A proline sits in a loop at the edge of the binding site, between a helical stretch and a short strand. It belongs to the target, an antibiotic biosynthesis monooxygenase from a Geodermatophilaceae bacterium. The binder is an antibody Fv with a heavy chain (HC) and a light chain (LC), each numbered sequentially as shown. All structures and effects here come from computation, not from experiment.

Target: MIVVTAFAQVRPDSVDAARAALQRAQEATVTEDGCEAYRFYAAIDDPSAIVAVENWRDLPALQAHLQTPHVADLIGALQDLVVSPIDIQAYDATRVQLG

Starting design: VH: QVQLQESGPGLVKPSETLSLTCTVSGGSVIDLNAYWGWIRQPPGKGLEWIGSILSFGATGYNPSLKSRVTISVDTSKNQFSLKMNSMTAADTAVYYCARGSVLQINPWTKEPKEYESYWGQGTLVTVSS VL: QSALTQPPSVSGAPGQRVAISCTGSSANFGPSYAVHWYQQLPRTAPKLLIYGDSNRASGVPDRFSGSQSGTSASLVITGLQPEDEADYFCQSSNFFGLKSVFGTGTKVTVL

Folding the sequences together gives this model.
């Protein structure tokens, strides 16, 4: 299972535009083969601080997702709205049994 | 370590299309942290950005070249490519392929993430009338 | 899209400080942009010195430093060494590398 987190800080006056673009990407992504979880969240104390949390069945599913038009559209919409460098992490993860 | 190597013709006739390929080794062209770019340098002159592509298909091009440039990725060959239409003598230059990093910062510590920059050795393309 | 303006040349004696300016428009220095600096030795590919306005790339000596303010950026070399004789280019780039422009280049001469 591939786990992805992506952090972005957007201009405060662009939060609504960013949320609209993120919502379009979320709606398109949740129907993809191999998408197990895909959702954007805002920080409790800062609505302009956004994180994506994603689970993909395997690396090929993530790679196919990254090559879709709706990912390119998301980057196109966001690239002028961010006010700091972003953070993207991807992990090949195995569930740990808590006990 | 990532290594880049340009390949393609060194001589192109006026009005023809230039096709260059960059082979990536020591790493994958599919990299969430990377962008893949083409830059040219006419002899004795400065660097001019042609365009870039993210591994996930988003592209950007120099506005003055955009109408005649296409950059693409071939994931099966671990390569990315440049096509430039309607070549003229003014396009004579050394052409470089390069990797840069999507600029990133740890959102908590505010420390910048490692930035990886790799360039090919460059290939001279001469446009001969 | 116009190149960023750099002085064509600067010079200094060994041990001296030199500064290279890089000037553009507000469009080149917006909040989603950063400046990178490259060194280019004769007949070689450029090598990254500074990324994200002020961060030194791995292996770059601490006598190289960068800064950005307004519509201008600066590369400073302190303790100038003979091997620093090269061409230097600034680059304005958005965070994704999808919008970019290079400066006109500056030749540093060590006297």
């Amino acid at each position: 299972m591939i786990v992805v987190t992506a952090f972005a800080q957007v201009r405060p006056d662009s939060v609504d535009a960013a949320r609209a673009a993120l919502q379009r990407a979320q709606e398109a992504t949740v129907t993809e083969d191999g998408c197990e979880a895909y959702r954007f969240y805002a920080a409790i104390d800062d609505p302009s601080a956004i994180v994506a949390v994603e689970n993909w069945r395997d690396l090929p599913a993530l790679q196919a997702h990254l090559q879709t038009p709706h990912v390119a559209d998301l980057i196109g919409a966001l690239q002028d709205l961010v006010v700091s460098p972003i953070d993207i992490q991807a992990y090949d993860a195995t569930r740990v049994q808590l006990g | 370590q990532v290594q880049l190597q340009e390949s393609g013709p060194g001589l192109v006739k006026p009005s023809e299309t230039l096709s260059l390929t960059c082979t990536v080794s020591g790493g994958s062209v599919i990299d969430l942290n990377a962008y893949w770019g083409w830059i040219r340098q006419p002899p004795g002159k400065g660097l001019e950005w042609i365009g870039s592509i993210l591994s996930f298909g988003a592209t950007g091009y120099n506005p003055s070249l955009k109408s005649r440039v296409t950059i693409s990725v071939d994931t099966s060959k671990n390569q990315f490519s440049l096509k430039m239409n309607s070549m003229t003598a003014a396009d004579t230059a050394v052409y470089y392929c390069a990797r840069g990093s999507v600029l990133q910062i740890n959102p908590w510590t505010k420390e910048p993430k490692e930035y990886e920059s790799y360039w090919g050795q460059g290939t001279l393309v001469t446009v001969s009338s | 899209q116009s190149a960023l303006t750099q002085p064509p040349s600067v010079s200094g004696a060994p041990g001296q400080r030199v500064a290279i300016s890089c000037t553009g428009s507000s469009a080149n220095f917006g909040p989603s942009y950063a400046v990178h600096w490259y060194q280019q030795l004769p007949r070689t590919a450029p090598k990254l010195l500074i990324y994200g306005d002020s961060n030194r790339a791995s292996g770059v000596p601490d006598r190289f430093s960068g800064s950005q303010s307004g519509t201008s950026a600066s590369l400073v070399i302190t303790g100038l060494q003979p091997e620093d004789e090269a061409d230097y280019f600034c680059q304005s780039s958005n965070f994704f590398g999808l919008k970019s422009v290079f400066g006109t280049g500056t030749k540093v001469t060590v006297l």

That proline is target P85. At the start, CDR-H3 runs along target P85 to I88, CDR-H1 and CDR-H2 face the helical residues from Q63 to I75, and the LC loops cover I75 to I86. Each variant is compared with the baseline, the best design so far.

## Variant 1: HC position 113

With K to M at HC position 113, in CDR-H3, the binder's predicted hold on the target is weaker. HC K113 forms a salt bridge with target D87, whereas the uncharged methionine finds no steady partner. HC Q104 also loses its packing against target D87, and HC P107 against target F7, so the charge probably helps position the loop.

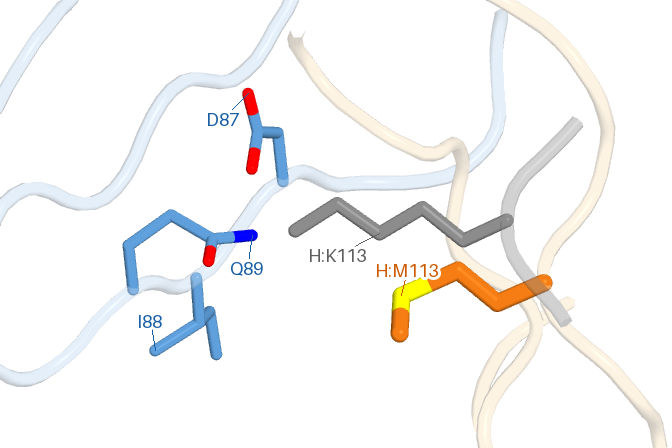
K to M at HC position 113 near target D87, I88 and Q89, with the old side chain gray, the new one orange and the target blue. In every panel, a dashed line is a polar contact in that particular model; the description keeps to bonds found in a majority of the models.

## Variant 2: LC position 95

Carrying F to M at LC position 95, in CDR-L3, the modelled complex appears far less stable than the baseline. The phenyl ring lies across target V82, V83, S84 and P85, while methionine reaches only P85. Neighbouring contacts rearrange, and HC L103 loses its backbone hydrogen bond with target I86. A flexible chain seems a poor substitute for a broad, flat ring.

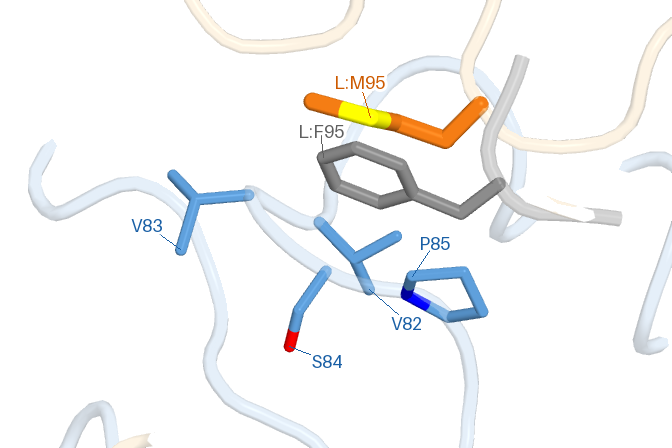
F to M at LC position 95, beside target V82 to P85.

## Variant 3: HC position 113

Upon substitution of K to F at HC position 113, the complex is predicted to form less readily. Phenylalanine rests against target D87 but cannot pair with its charge. Both neutral replacements fall short, which suggests that the salt bridge matters more than mere contact in this baseline.

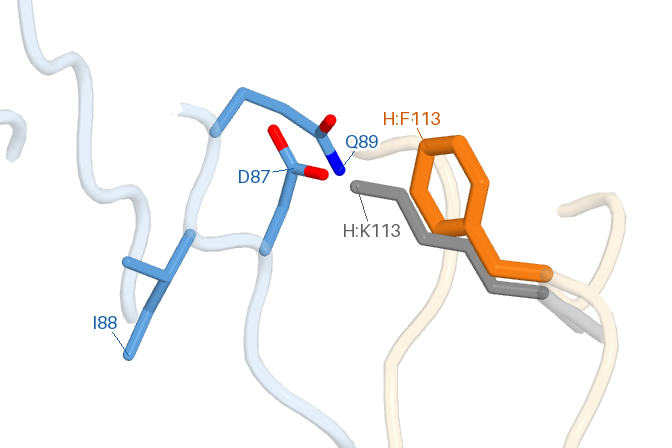
K to F at HC position 113, near target D87, I88 and Q89.

## Variant 4: LC position 96

The substitution is F to W at LC position 96, in CDR-L3; predicted target binding is diminished. Both rings touch target I75, Q79 and I86, so the contacts alone do not explain the loss. The larger indole may fit less comfortably between helix and loop.

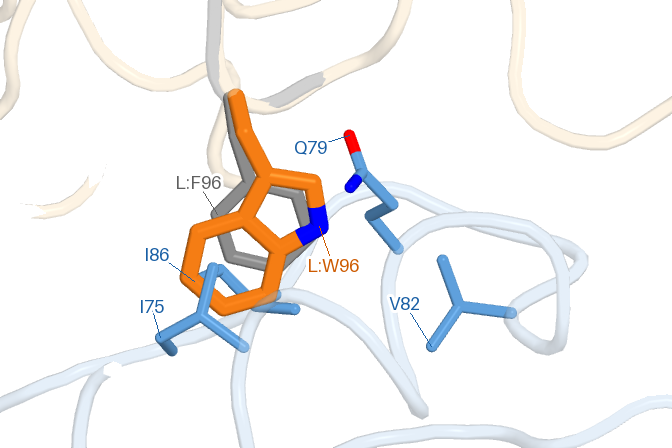
F to W at LC position 96, among target I75, Q79, V82 and I86.

## Variant 5: HC position 105

In the variant with I to P at HC position 105, in CDR-H3, the predicted hold is far weaker. HC I105 lies against target P85 and shares a backbone hydrogen bond with target I86. The proline variant yields no reliable bound structure, so any explanation is tentative. Proline has no amide hydrogen and restricts the backbone, and either feature could disrupt this pairing.

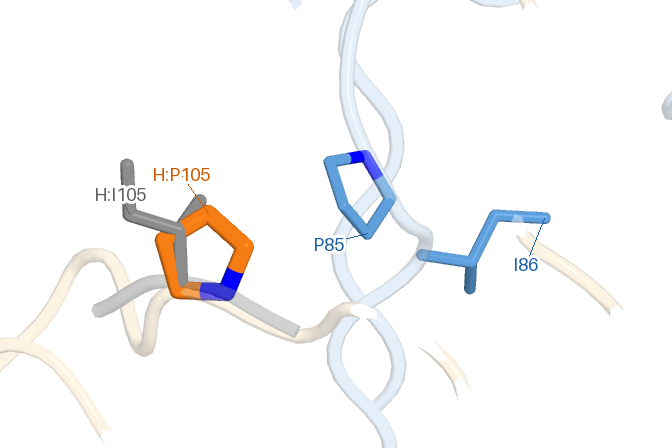
I to P at HC position 105, next to target P85 and I86.

## Variant 6: LC position 95

Carrying F to L at LC position 95, the modelled complex appears much less stable than the baseline. Leucine keeps target V83, S84 and P85 but misses V82. As with methionine, LC F96 picks up target V82 and P85, while HC V102 moves from target I86 to P85 and HC I30 leaves target Q63. Hydrophobicity alone appears insufficient, and the ring may set how both chains sit.

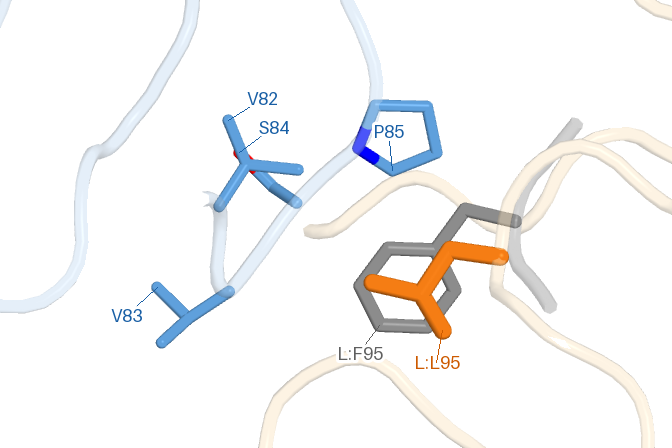
F to L at LC position 95, beside target V82 to P85.

## Variant 7: HC position 104

Upon substitution of Q to D at HC position 104, in CDR-H3, the complex is predicted to form far less readily. Glutamine touches target I86 and D87 and hydrogen-bonds to the backbone of target I88. The shorter aspartate bonds to the backbone of target D87 instead, bringing two negative charges together. Repulsion is a likely cause, compounded by loss of the backbone bond between HC L103 and target I86.

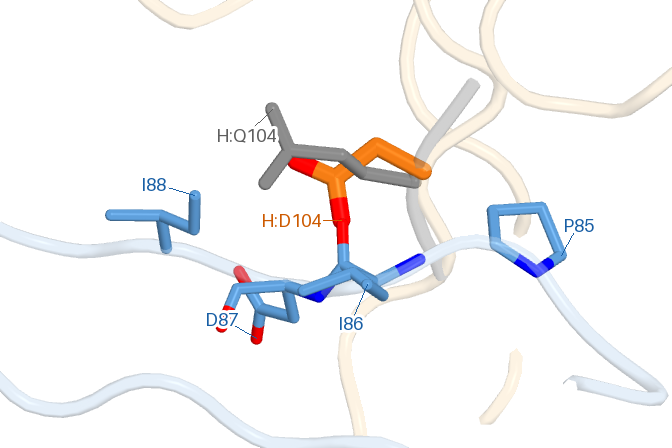
Q to D at HC position 104, alongside target P85 to I88.

## Variant 8: LC position 98

Here the substitution is L to D at LC position 98, in CDR-L3; predicted binding is sharply diminished. Leucine only grazes target I75 and Q79, and aspartate grazes Q79 alone. So small a contact change hardly explains the result. A carboxylate may be unwelcome near the nonpolar target I75 and acidic target D80.

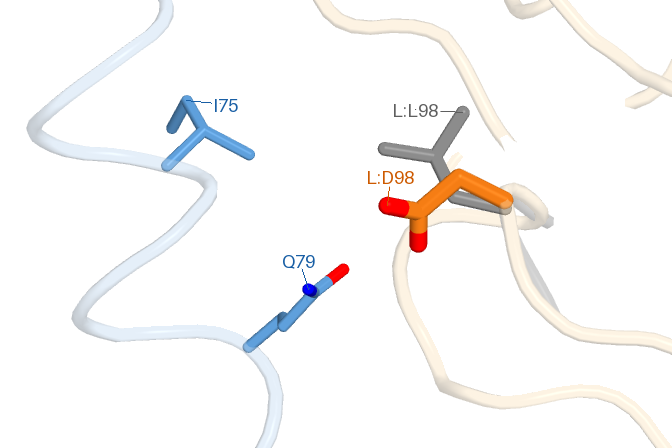
L to D at LC position 98, near target I75 and Q79.

## Variant 9: HC position 55

With S to A at HC position 55, in CDR-H2, the predicted hold is essentially unchanged. Serine brushes target Q67, and alanine brushes target L66 and Q67. The hydroxyl seems to contribute little, and the starting design remains the baseline.

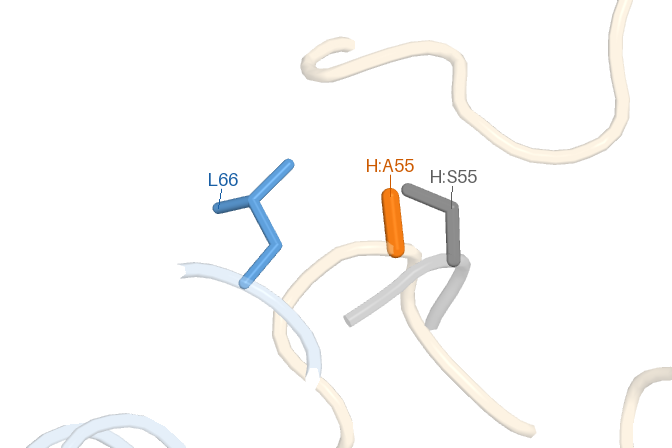
S to A at HC position 55, near target L66.

## Variant 10: HC position 107

Carrying P to R at HC position 107, in CDR-H3, the modelled complex appears more stable than the baseline. Arginine keeps proline's contacts with target F7 and D87 and adds a hydrogen bond from its own backbone to D87, although HC Q104 stops packing there. The amide hydrogen that proline lacks plausibly explains the gain. Positive charge may also suit this acidic spot, but no salt bridge from the arginine appears. HC R107 is carried forward.

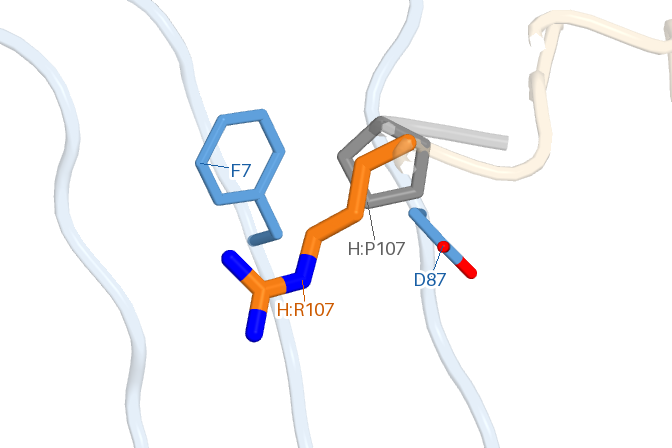
P to R at HC position 107, against target F7 and D87.

## Variant 11: HC position 56

Upon substitution of F to T at HC position 56, in CDR-H2, the complex is predicted to form more readily. In the current baseline, phenylalanine touches target L66 and V71 but no longer I75, as it did at the start. Threonine reaches all three. Its compact, branched side chain may let the loop settle closer to the helical surface. HC T56 joins the baseline.

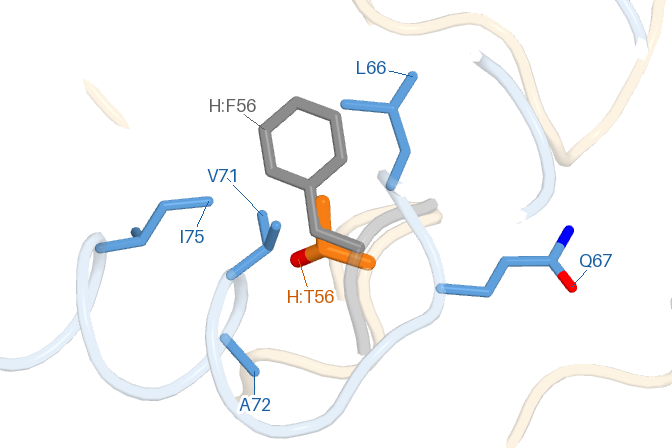
F to T at HC position 56, facing target L66, V71 and I75.

## Variant 12: HC position 55

The substitution is S to G at HC position 55; predicted binding is preserved. Serine lightly touches target L66 and Q67, while glycine makes a hydrogen bond from its backbone to Q67. The new bond brings no clear gain, perhaps because added flexibility offsets it. The baseline keeps serine.

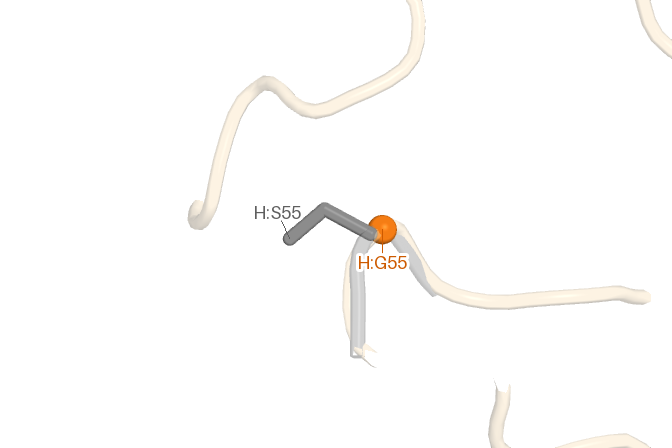
S to G at HC position 55, with no target residue close enough to be drawn.

## Variant 13: LC position 94

In the variant with N to W at LC position 94, in CDR-L3, the predicted hold is much weaker. Asparagine hydrogen-bonds to target Q79. With tryptophan the complex cannot be modelled with confidence, so the new contacts are unknown. The bulky ring probably sacrifices that bond and may crowd the helix.

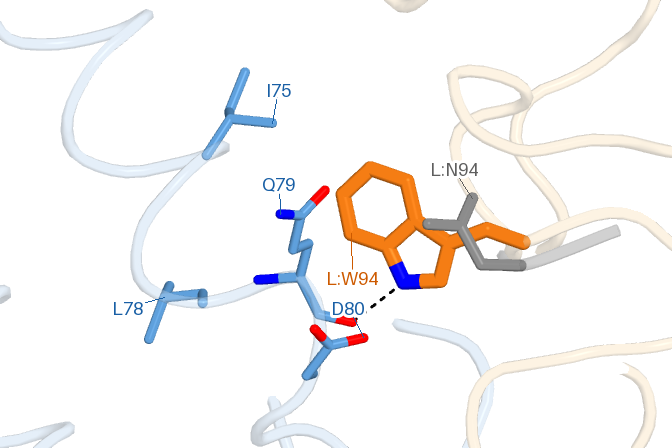
N to W at LC position 94, near target I75, L78, Q79 and D80.

## Variant 14: HC position 115

Carrying Y to F at HC position 115, in CDR-H3, the modelled complex appears about as stable as the baseline. Neither ring makes lasting contact with the target, which likely explains why removing the hydroxyl matters little. The baseline keeps tyrosine.

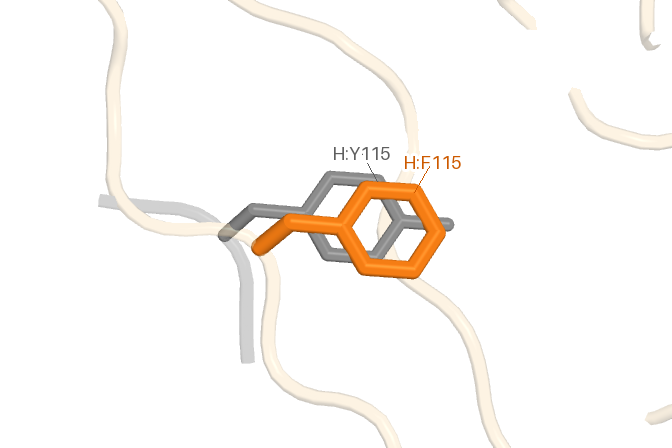
Y to F at HC position 115, with no target residue within drawing range.

## Variant 15: LC position 96

Upon substitution of F to G at LC position 96, the complex is predicted to form far less readily. Phenylalanine spans target I75, Q79 and I86, and glycine keeps none of these contacts. Since tryptophan also falls short, this spot seems to need a large hydrophobic side chain within a size limit.

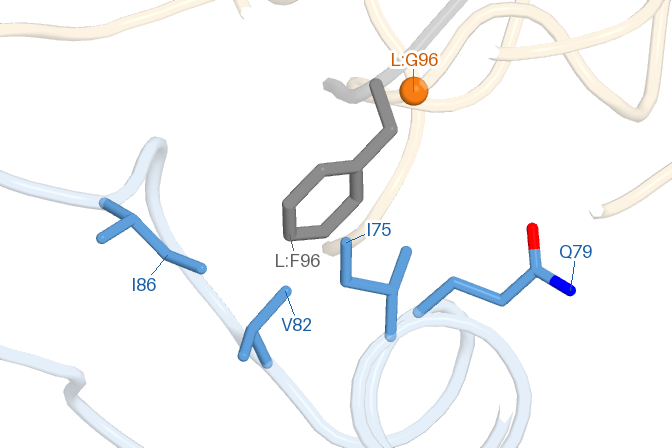
F to G at LC position 96, among target I75, Q79, V82 and I86.

## What the predictions favor

The best design comes from variant 11 and carries two substitutions, P to R at HC position 107 and F to T at HC position 56. Its interface is modelled with confidence, and its predicted binding is far better than that of the starting design.

Final design: VH: QVQLQESGPGLVKPSETLSLTCTVSGGSVIDLNAYWGWIRQPPGKGLEWIGSILSTGATGYNPSLKSRVTISVDTSKNQFSLKMNSMTAADTAVYYCARGSVLQINRWTKEPKEYESYWGQGTLVTVSS VL: QSALTQPPSVSGAPGQRVAISCTGSSANFGPSYAVHWYQQLPRTAPKLLIYGDSNRASGVPDRFSGSQSGTSASLVITGLQPEDEADYFCQSSNFFGLKSVFGTGTKVTVL

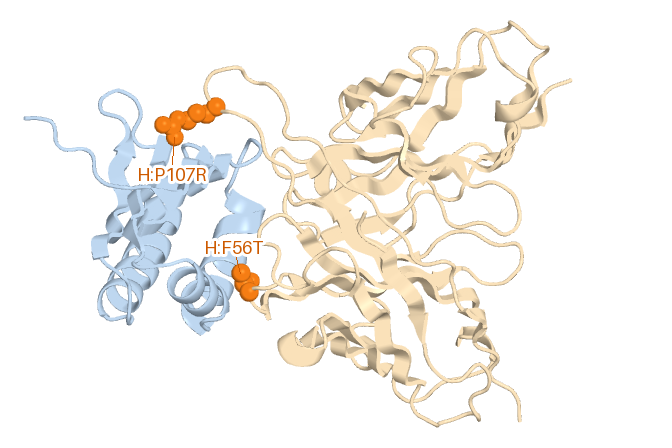
The whole final complex, with the target pale blue, the binder pale orange and the side chains that differ from the start as orange spheres.

The predictions favor phenylalanine at LC position 95, covering target V82 to P85, and again at LC position 96, bridging target I75, Q79 and I86. Beside them, they favor a small polar LC N94 bonded to target Q79 and a nonpolar LC L98. The salt bridge from LC K99 to target D80 persists but is untested.

Along target P85 to I88, they favor hydrogen bonding through a neutral HC Q104 and the backbones of HC I105 and R107. Lysine beats the neutral residues tried at HC position 113, although its salt bridge is absent from the final model. Against target L66, V71 and I75, compact HC T56 is preferred to phenylalanine, while HC positions 55 and 115 tolerate conservative changes.

The predictions argue against aspartate at HC position 104 or LC position 98, proline at HC position 105 or 107, tryptophan at LC position 94 or 96, and removal of either aromatic ring at LC positions 95 and 96.